The starting design is a 94-residue minibinder that sits with its first two helices against a mostly helical face of its target, a STAS domain-containing protein from Thauera.

Target sequence: MSASIAEVFRPEGALTILGRVEPVLEEGRRRLAAGDVSIDLSALVEADSVVVAMLLDWQRAARRAGHRLEIRALPDGLQSLADLYGVDGLLAAAGEEAR

Starting design: MSEEEKEEKKLNKLRKKIVEDIIILLIRGEADGTIDFKPFYYISELGNKYFSNPSKPPSKKTIKEYKKAAKKFAKENLDEELAKKVNKLLDKLD

Predicted structure:
Amino acid sequence: MSASIAEVFRPEGALTILGRVEPVLEEGRRRLAAGDVSIDLSALVEADSVVVAMLLDWQRAARRAGHRLEIRALPDGLQSLADLYGVDGLLAAAGEEAR
Amino acid sequence: MSEEEKEEKKLNKLRKKIVEDIIILLIRGEADGTIDFKPFYYISELGNKYFSNPSKPPSKKTIKEYKKAAKKFAKENLDEELAKKVNKLLDKLD
Repeated sequence: MSASIAEVFRPEGALTILGRVEPVLEEGRRRLAAGDVSIDLSALVEADSVVVAMLLDWQRAARRAGHRLEIRALPDGLQSLADLYGVDGLLAAAGEEAR
Repeated sequence: MSEEEKEEKKLNKLRKKIVEDIIILLIRGEADGTIDFKPFYYISELGNKYFSNPSKPPSKKTIKEYKKAAKKFAKENLDEELAKKVNKLLDKLD
């Protein structure tokens, strides 16, 4: 029986293609290897398309570990980009039990 | 509006378009499981290294160096089909 309480990961500041996102990526990977994670994007001051790629990488880490990834507060602009890129279904599956 | 402001807007448009097109290719490769995040991040970081000053467009020499570095990285780290698509986008960069 999996725990119902997911550890919350709430990155702050800017996550953009021109920034240093690797430490945040690695932290999310490490948490997802250890258990279920709820990633809360509400504290980001700026976010661009790189966040979509980070979320996809985290989904893969979660699936490999057999843990759940929940995505909260995805900005509307990123939701639109996920639709445009054809990966919105993959992001939605992160919050559901998809096997 | 000054010519400098027009050049700045054009630079931002070119950077955004090329980056977005590369992101689309790499995101689709990630979804297919053909690449990891590392090739995406490295190509993006190279762009940041060469286009970090938005107030002035990069020189032709700087663009040439970026293209050479990014093409070498793509050849060494992406499968052949994806590398060709990335190279085609890099060739659009002027």

From binder helix 1, Ile24 and Ile27 rest on target Tyr85. Binder Glu30 and the loop residue Asp36 form salt bridges with target Arg60. From helix 2, Phe37 nestles among target Val21, Leu25, Val50, Ala53, Met54 and Asp57, while binder Phe40, Tyr41, Ser44 and Asn48 extend the interface toward target Ile17 and Leu18. All structures and effects on binding here come from computation, not experiment. Each mutant is made from the best design so far and compared with it.

Q: How would you characterise the impact of I27K+E30I on the bound state?

A: It is predicted to be destabilised. The mutant has no reliable placement, so its contacts are unknown. Putting a charge against target Tyr85 and removing a salt bridge to target Arg60 could each contribute.

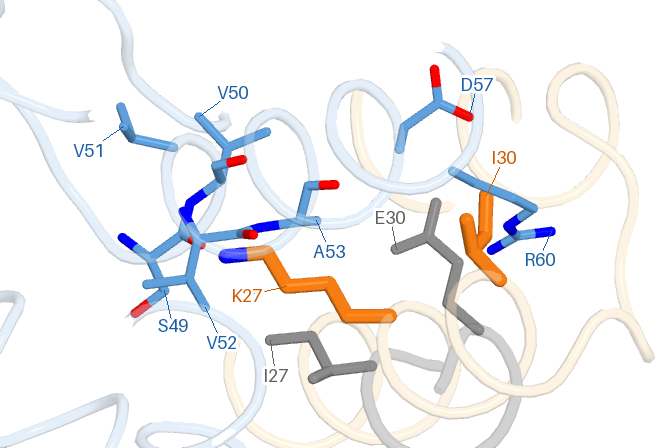
I27K+E30I overlaid on the earlier pose, with old side chains gray, new ones orange and target residues, including Ala53, Asp57 and Arg60, blue. In every panel, a dashed line is a polar contact in that particular model; the text counts only contacts that most of the models share.

Q: Does Y41Q+S44N push the binder's affinity up or down?

A: Down, in the prediction, with no dependable bound structure. Binder Tyr41 lies against target Val21 and Glu22, and binder Ser44 against target Ile17. Polar amides may suit this largely greasy patch poorly.

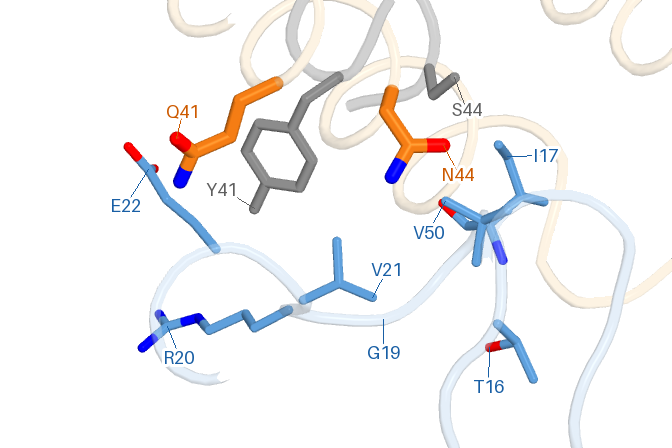
Y41Q+S44N overlaid on the earlier pose, near target Ile17, Val21 and Glu22.

Q: Indicate whether V19A+Y41Q raises, lowers or preserves binding.

A: It lowers predicted binding and leaves the pose uncertain. Binder Val19 has no consistent target contact, so suspicion falls again on Gln41, although Ala19 could weaken the binder's own fold.

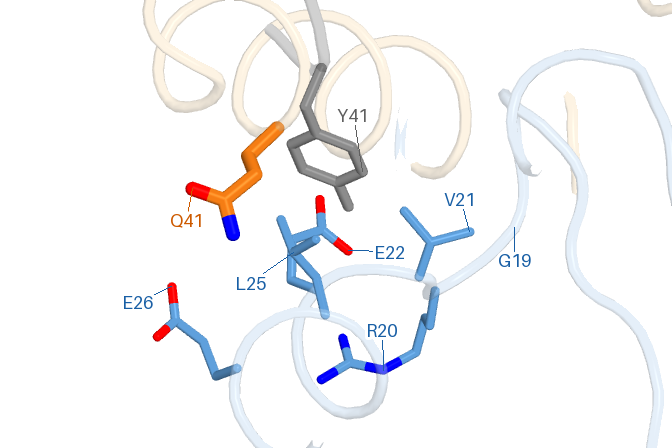
Y41Q beside target Val21, Glu22 and Leu25.

Q: What does N48R do to the bound state?

A: The modelled complex is destabilised. Binder Asn48 leans on target Leu18, and with arginine no convincing pose emerges. The bulky, charged guanidinium group may fit poorly beside this hydrophobic loop.

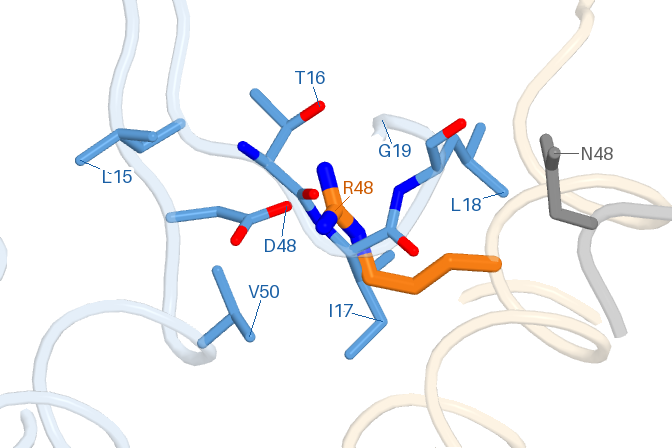
N48R overlaid on the earlier pose, near target Ile17 and Leu18.

Q: Which way does I23F+F37L move affinity?

A: Predicted affinity falls, and the binder cannot be placed with confidence. Its Ile23 only grazes target Ser49, whereas its Phe37 fills a broad hydrophobic site. Leucine may underfill that site, or the new ring at 23 may crowd the interface.

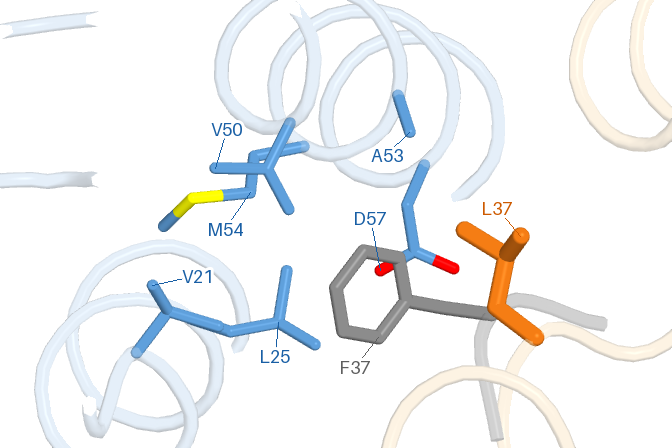
F37L among target Val21, Leu25, Val50 and Met54.

Q: Does D32E+E80D raise, lower or preserve binding?

A: It raises predicted binding, and both mutations are carried forward. Neither position steadily touches the target before or after, and binder Asn48 loses its contact with target Leu18. The contacts do not explain the gain.

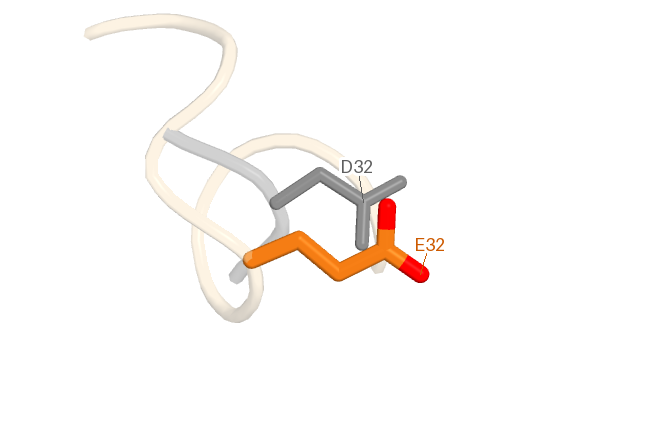
D32E, with no target residue near enough to draw.

Q: How does I35E+F37L affect the bound state?

A: It is greatly destabilised in the model, with no trustworthy pose. Binder Ile35 by now only brushes target Arg60. Losing the binder's Phe37 ring is again a plausible cause, though the added charge in the loop may share the blame.

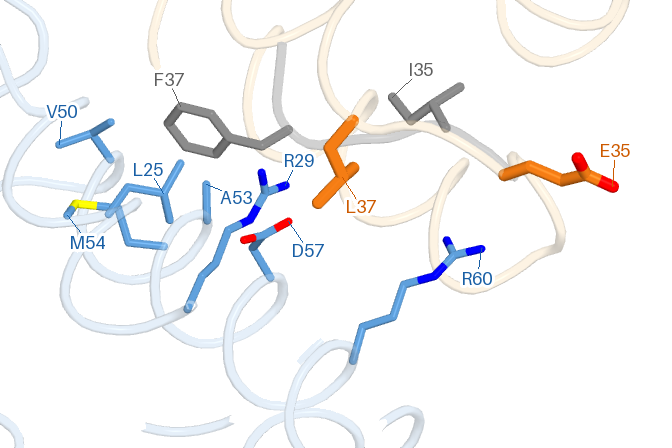
I35E+F37L near target Leu25, Met54, Asp57 and Arg60.

Q: In your opinion, does K38E push affinity up or down?

A: Up, by prediction, and the mutation is kept. Binder Lys38 has no steady partner, but Glu38 forms a salt bridge with target Arg29, which appears to outweigh the like charge of nearby target Glu26. Binder Asn48 also regains contact with target Leu18.

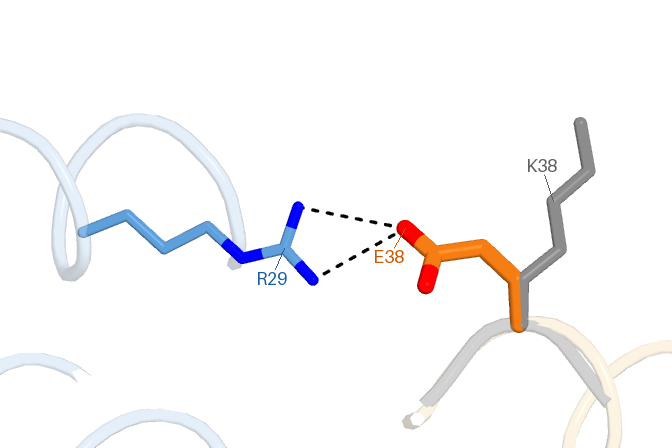
K38E beside target Arg29.

Q: Is binding raised, lowered or preserved by I27V+R28L+E30A?

A: Predicted binding is sharply lowered, and no clear pose remains. Binder Ile27 and Arg28 press on target Tyr85, the arginine also hydrogen bonding to its backbone, while binder Glu30 engages target Ala53, Leu56, Asp57 and Arg60. Shortening all three probably sacrifices both packing and polar bonds.

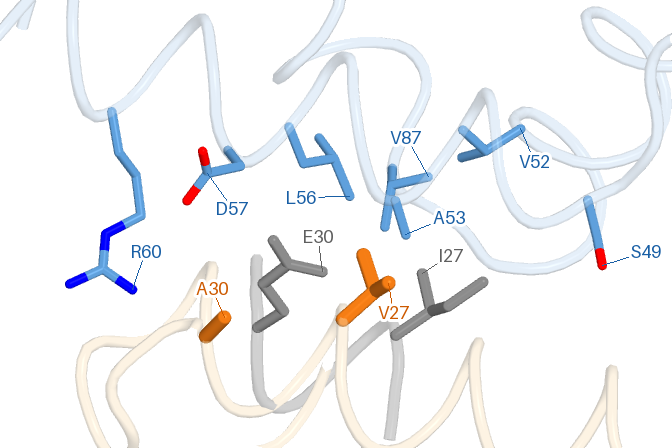
I27V+E30A near target Ala53, Leu56, Asp57 and Arg60.

Q: How would you characterise the effect of E30L+E45T on the bound state?

A: It is essentially unaltered in the prediction, and the mutations are not kept. Binder Leu30 loses the salt bridge to target Arg60 but retains the backbone hydrogen bond to it and the packing against target Ala53 and Leu56. Binder Ile35 and Asp36 pick up bonds to that arginine, perhaps compensating. Binder Thr45 touches target Ile17, as the glutamate does.

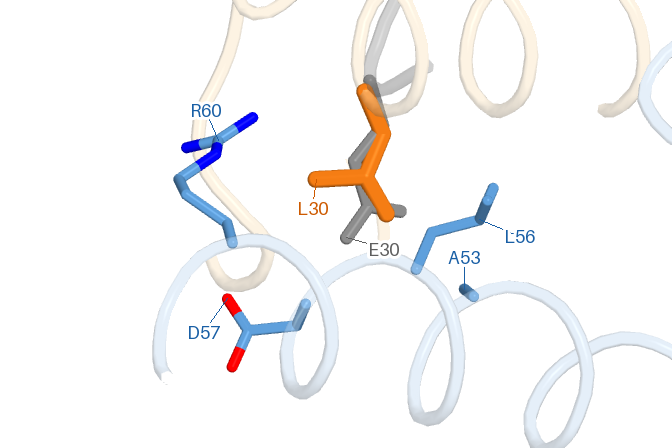
E30L beside target Ala53, Leu56, Asp57 and Arg60.

Q: Does D36W+Y41I send affinity up or down?

A: Far down, as computed, without a reliable pose. Binder Tyr41 covers target Ile17, Val21, Glu22 and Val50 and hydrogen bonds to the backbone of target Gly19, which an isoleucine side chain cannot do. Binder Asp36 only skims target Arg60, but either mutation could be responsible.

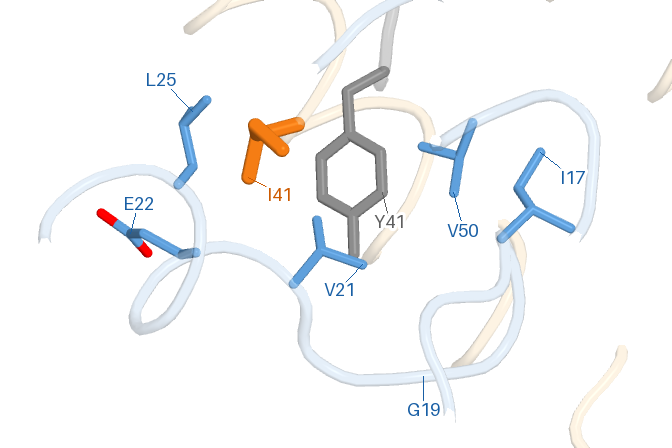
Y41I among target Ile17, Gly19, Val21 and Glu22.

Q: Indicate whether R28W+F37M raises, lowers or preserves binding.

A: It greatly lowers expected binding, and the new contacts cannot be established. Tryptophan may disrupt binder Arg28's bond to the backbone of target Tyr85, while flexible methionine may be a poor substitute for a flat ring against target Leu25, Val50 and Met54.

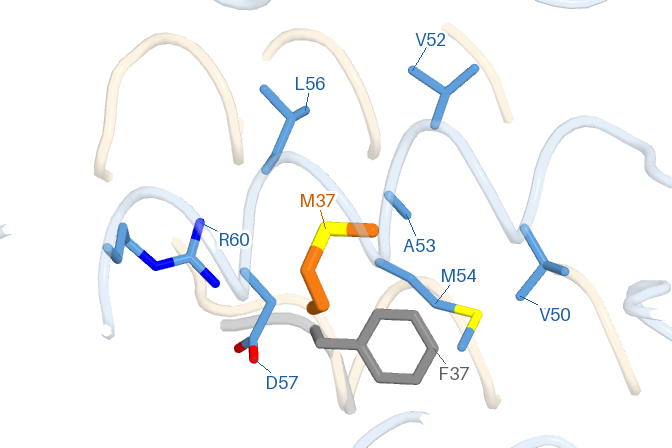
F37M overlaid on the earlier pose, near target Val50, Ala53 and Met54.

Q: What is the impact of D36W alone on the bound state?

A: It is predicted to be severely destabilised, with no settled pose. This mutation could therefore account for the D36W+Y41I result by itself. Binder Asp36's marginal contact with target Arg60 hardly explains the loss; perhaps the small acid shapes the loop leading into helix 2.

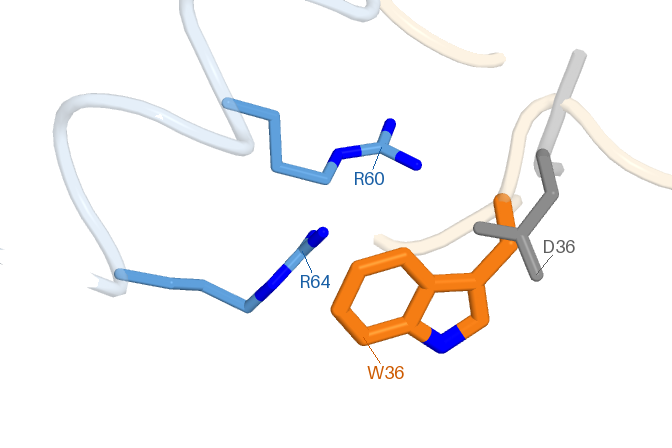
D36W near target Arg60 and Arg64.

Q: In which direction does F40I push affinity?

A: Steeply down, in the model. Binder Phe40 spans target Ile17, Val50 and Ala53, whereas Ile40 reaches only Ala53. Binder Glu30 also loses its backbone bond to target Arg60, and binder Ala31 its contact with target Leu56, suggesting that the ring helps seat both helices.

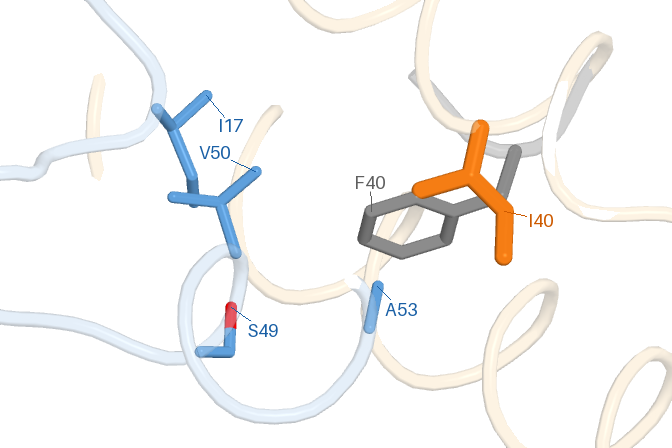
F40I beside target Ile17, Val50 and Ala53.

Q: Does I27R+D36L+E45D raise, lower or preserve binding?

A: It lowers predicted binding greatly and leaves the placement unresolved. The mutations put a charge where binder Ile27 meets target Tyr85, remove the loop aspartate and shorten a side chain touching target Ile17. Their shares cannot be separated.

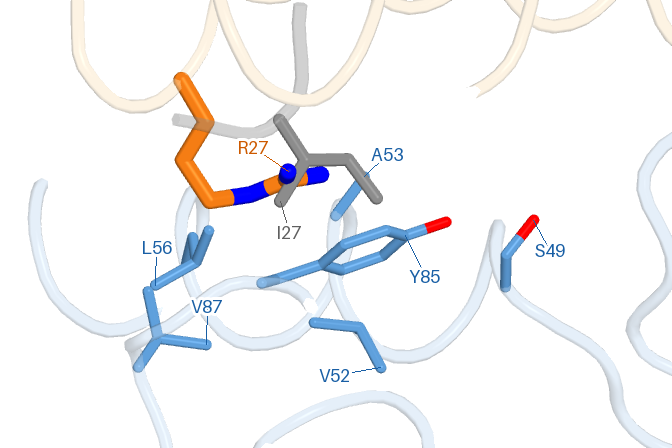
I27R near target Val52, Tyr85 and Val87.

Q: How does the bound state respond to Y41H+N48K?

A: It is predicted to be stabilised, and both mutations are carried forward. Binder His41 covers less than tyrosine, but touches target Ile17 and hydrogen bonds to its backbone instead of Gly19's. Binder Lys48 keeps the contacts with target Ile17 and Leu18. Meanwhile, binder Phe37 gains target Val21 and binder Phe40 loses target Ile17. A better fit along the loop is plausible, but neither mutation can take sole credit.

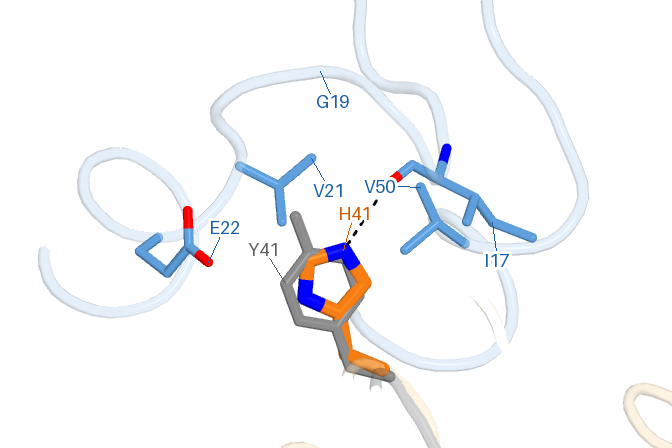
Y41H near target Ile17, Gly19 and Val21.

Q: Would you expect D36E+E38I+E45K to move affinity up or down?

A: Computed affinity goes far down. Binder Ile38 touches target Glu22 but gives up the salt bridge to target Arg29, and binder Glu36 has no steady partner. Binder Lys45 settles against target Ile17 and Leu18, while binder Phe40 loses target Val50. The new packing apparently cannot repay the losses.

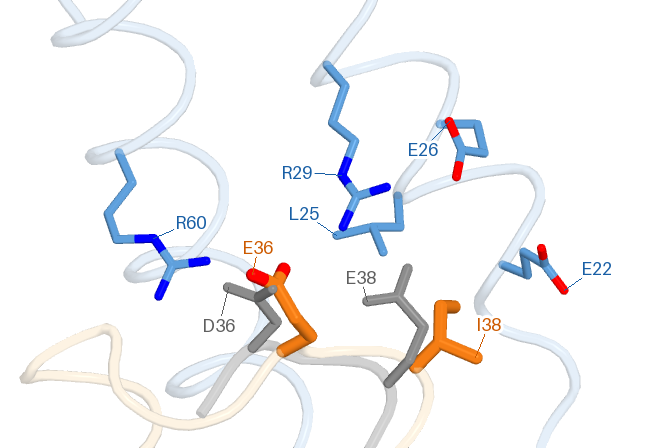
D36E+E38I near target Glu22, Arg29 and Arg60.

Q: Say whether S44A+Y50V+D94N raises, lowers or preserves binding.

A: It raises modelled binding, and all three mutations are kept. Binder Ala44 retains serine's contact with target Ile17 and may suit that nonpolar neighbour better. Binder positions 50 and 94 make no consistent target contact but could act indirectly. Binder Arg28 gains a hydrogen bond to the backbone of target Leu84.

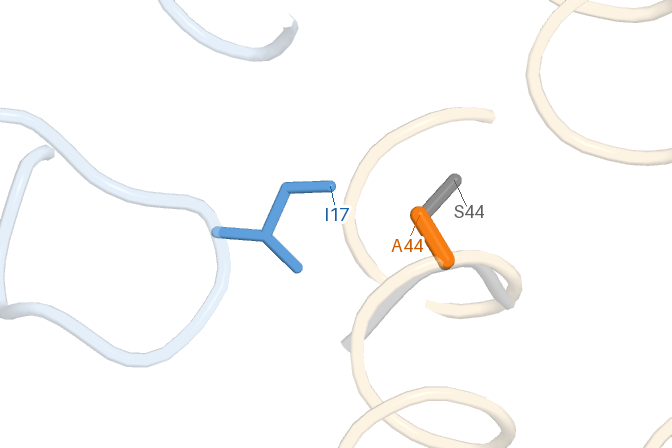
S44A beside target Ile17.

Q: How would you describe the impact of E30L+P39Q on the bound state?

A: It is strongly destabilised in the prediction. Binder Leu30 holds only target Ala53, losing Leu56 and the hydrogen bonds to Asp57 and Arg60. Binder Arg28 loses its bonds to target Leu84 and Tyr85. Binder position 39 has no steady contact either way, but since E30L is tolerated alongside E45T, replacing the proline or the changed background may matter.

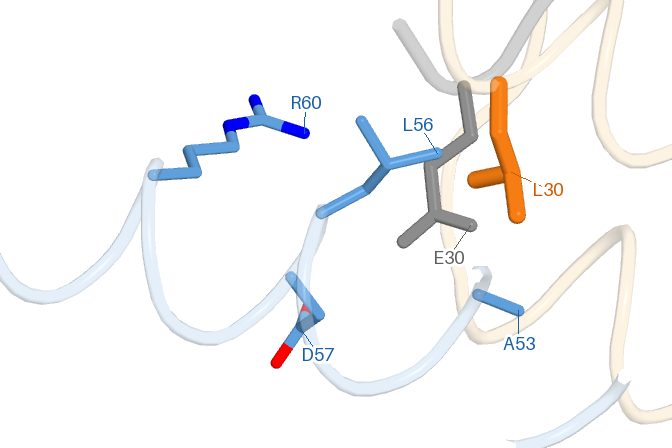
E30L near target Ala53, Leu56, Asp57 and Arg60.

The best design overall carries D32E+K38E+Y41H+S44A+N48K+Y50V+E80D+D94N. Its interface is confidently modelled, and it is predicted to bind far better than the start.

Final design: MSEEEKEEKKLNKLRKKIVEDIIILLIRGEAEGTIDFEPFHYIAELGKKVFSNPSKPPSKKTIKEYKKAAKKFAKENLDDELAKKVNKLLDKLN

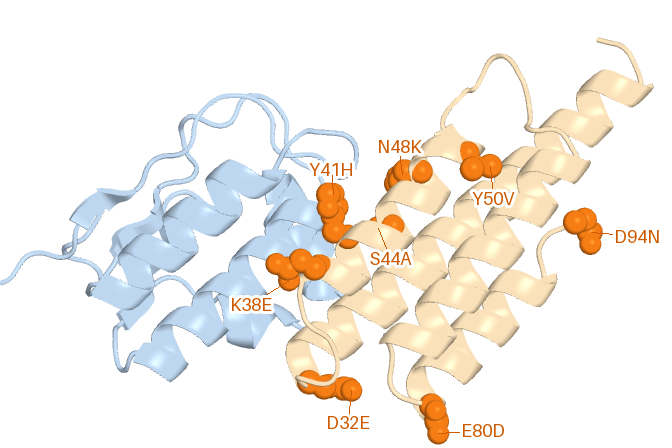
The final complex, with the target pale blue, the binder pale orange and side chains that differ from the start as orange spheres.

Against this target, the predictions favor an aromatic centre: binder Phe37 and Phe40 on the hydrophobic surface around target Val50 and Ala53, with the cleanest evidence at position 40. On one flank they favor nonpolar binder Ile24 and Ile27 against target Tyr85, with binder Arg28 bonding to the backbone there. On the other, target Ile17 and Leu18 are well served by a compact hydrogen bonder at binder position 41, a small side chain at 44 and lysine at 48, though each arrives with other mutations.

They also favor acids facing the target's arginines, with binder Glu38 at target Arg29 and binder Asp36 near target Arg60. Glutamate is the safer choice at binder position 30, although its salt bridge appears dispensable. The clearest things to avoid in the binder are tryptophan at 36, isoleucine at 40 and arginine at 48. On the weaker evidence of combined mutations, the predictions also disfavor positive charge at 27, aliphatic replacements at 37 and glutamine at 41.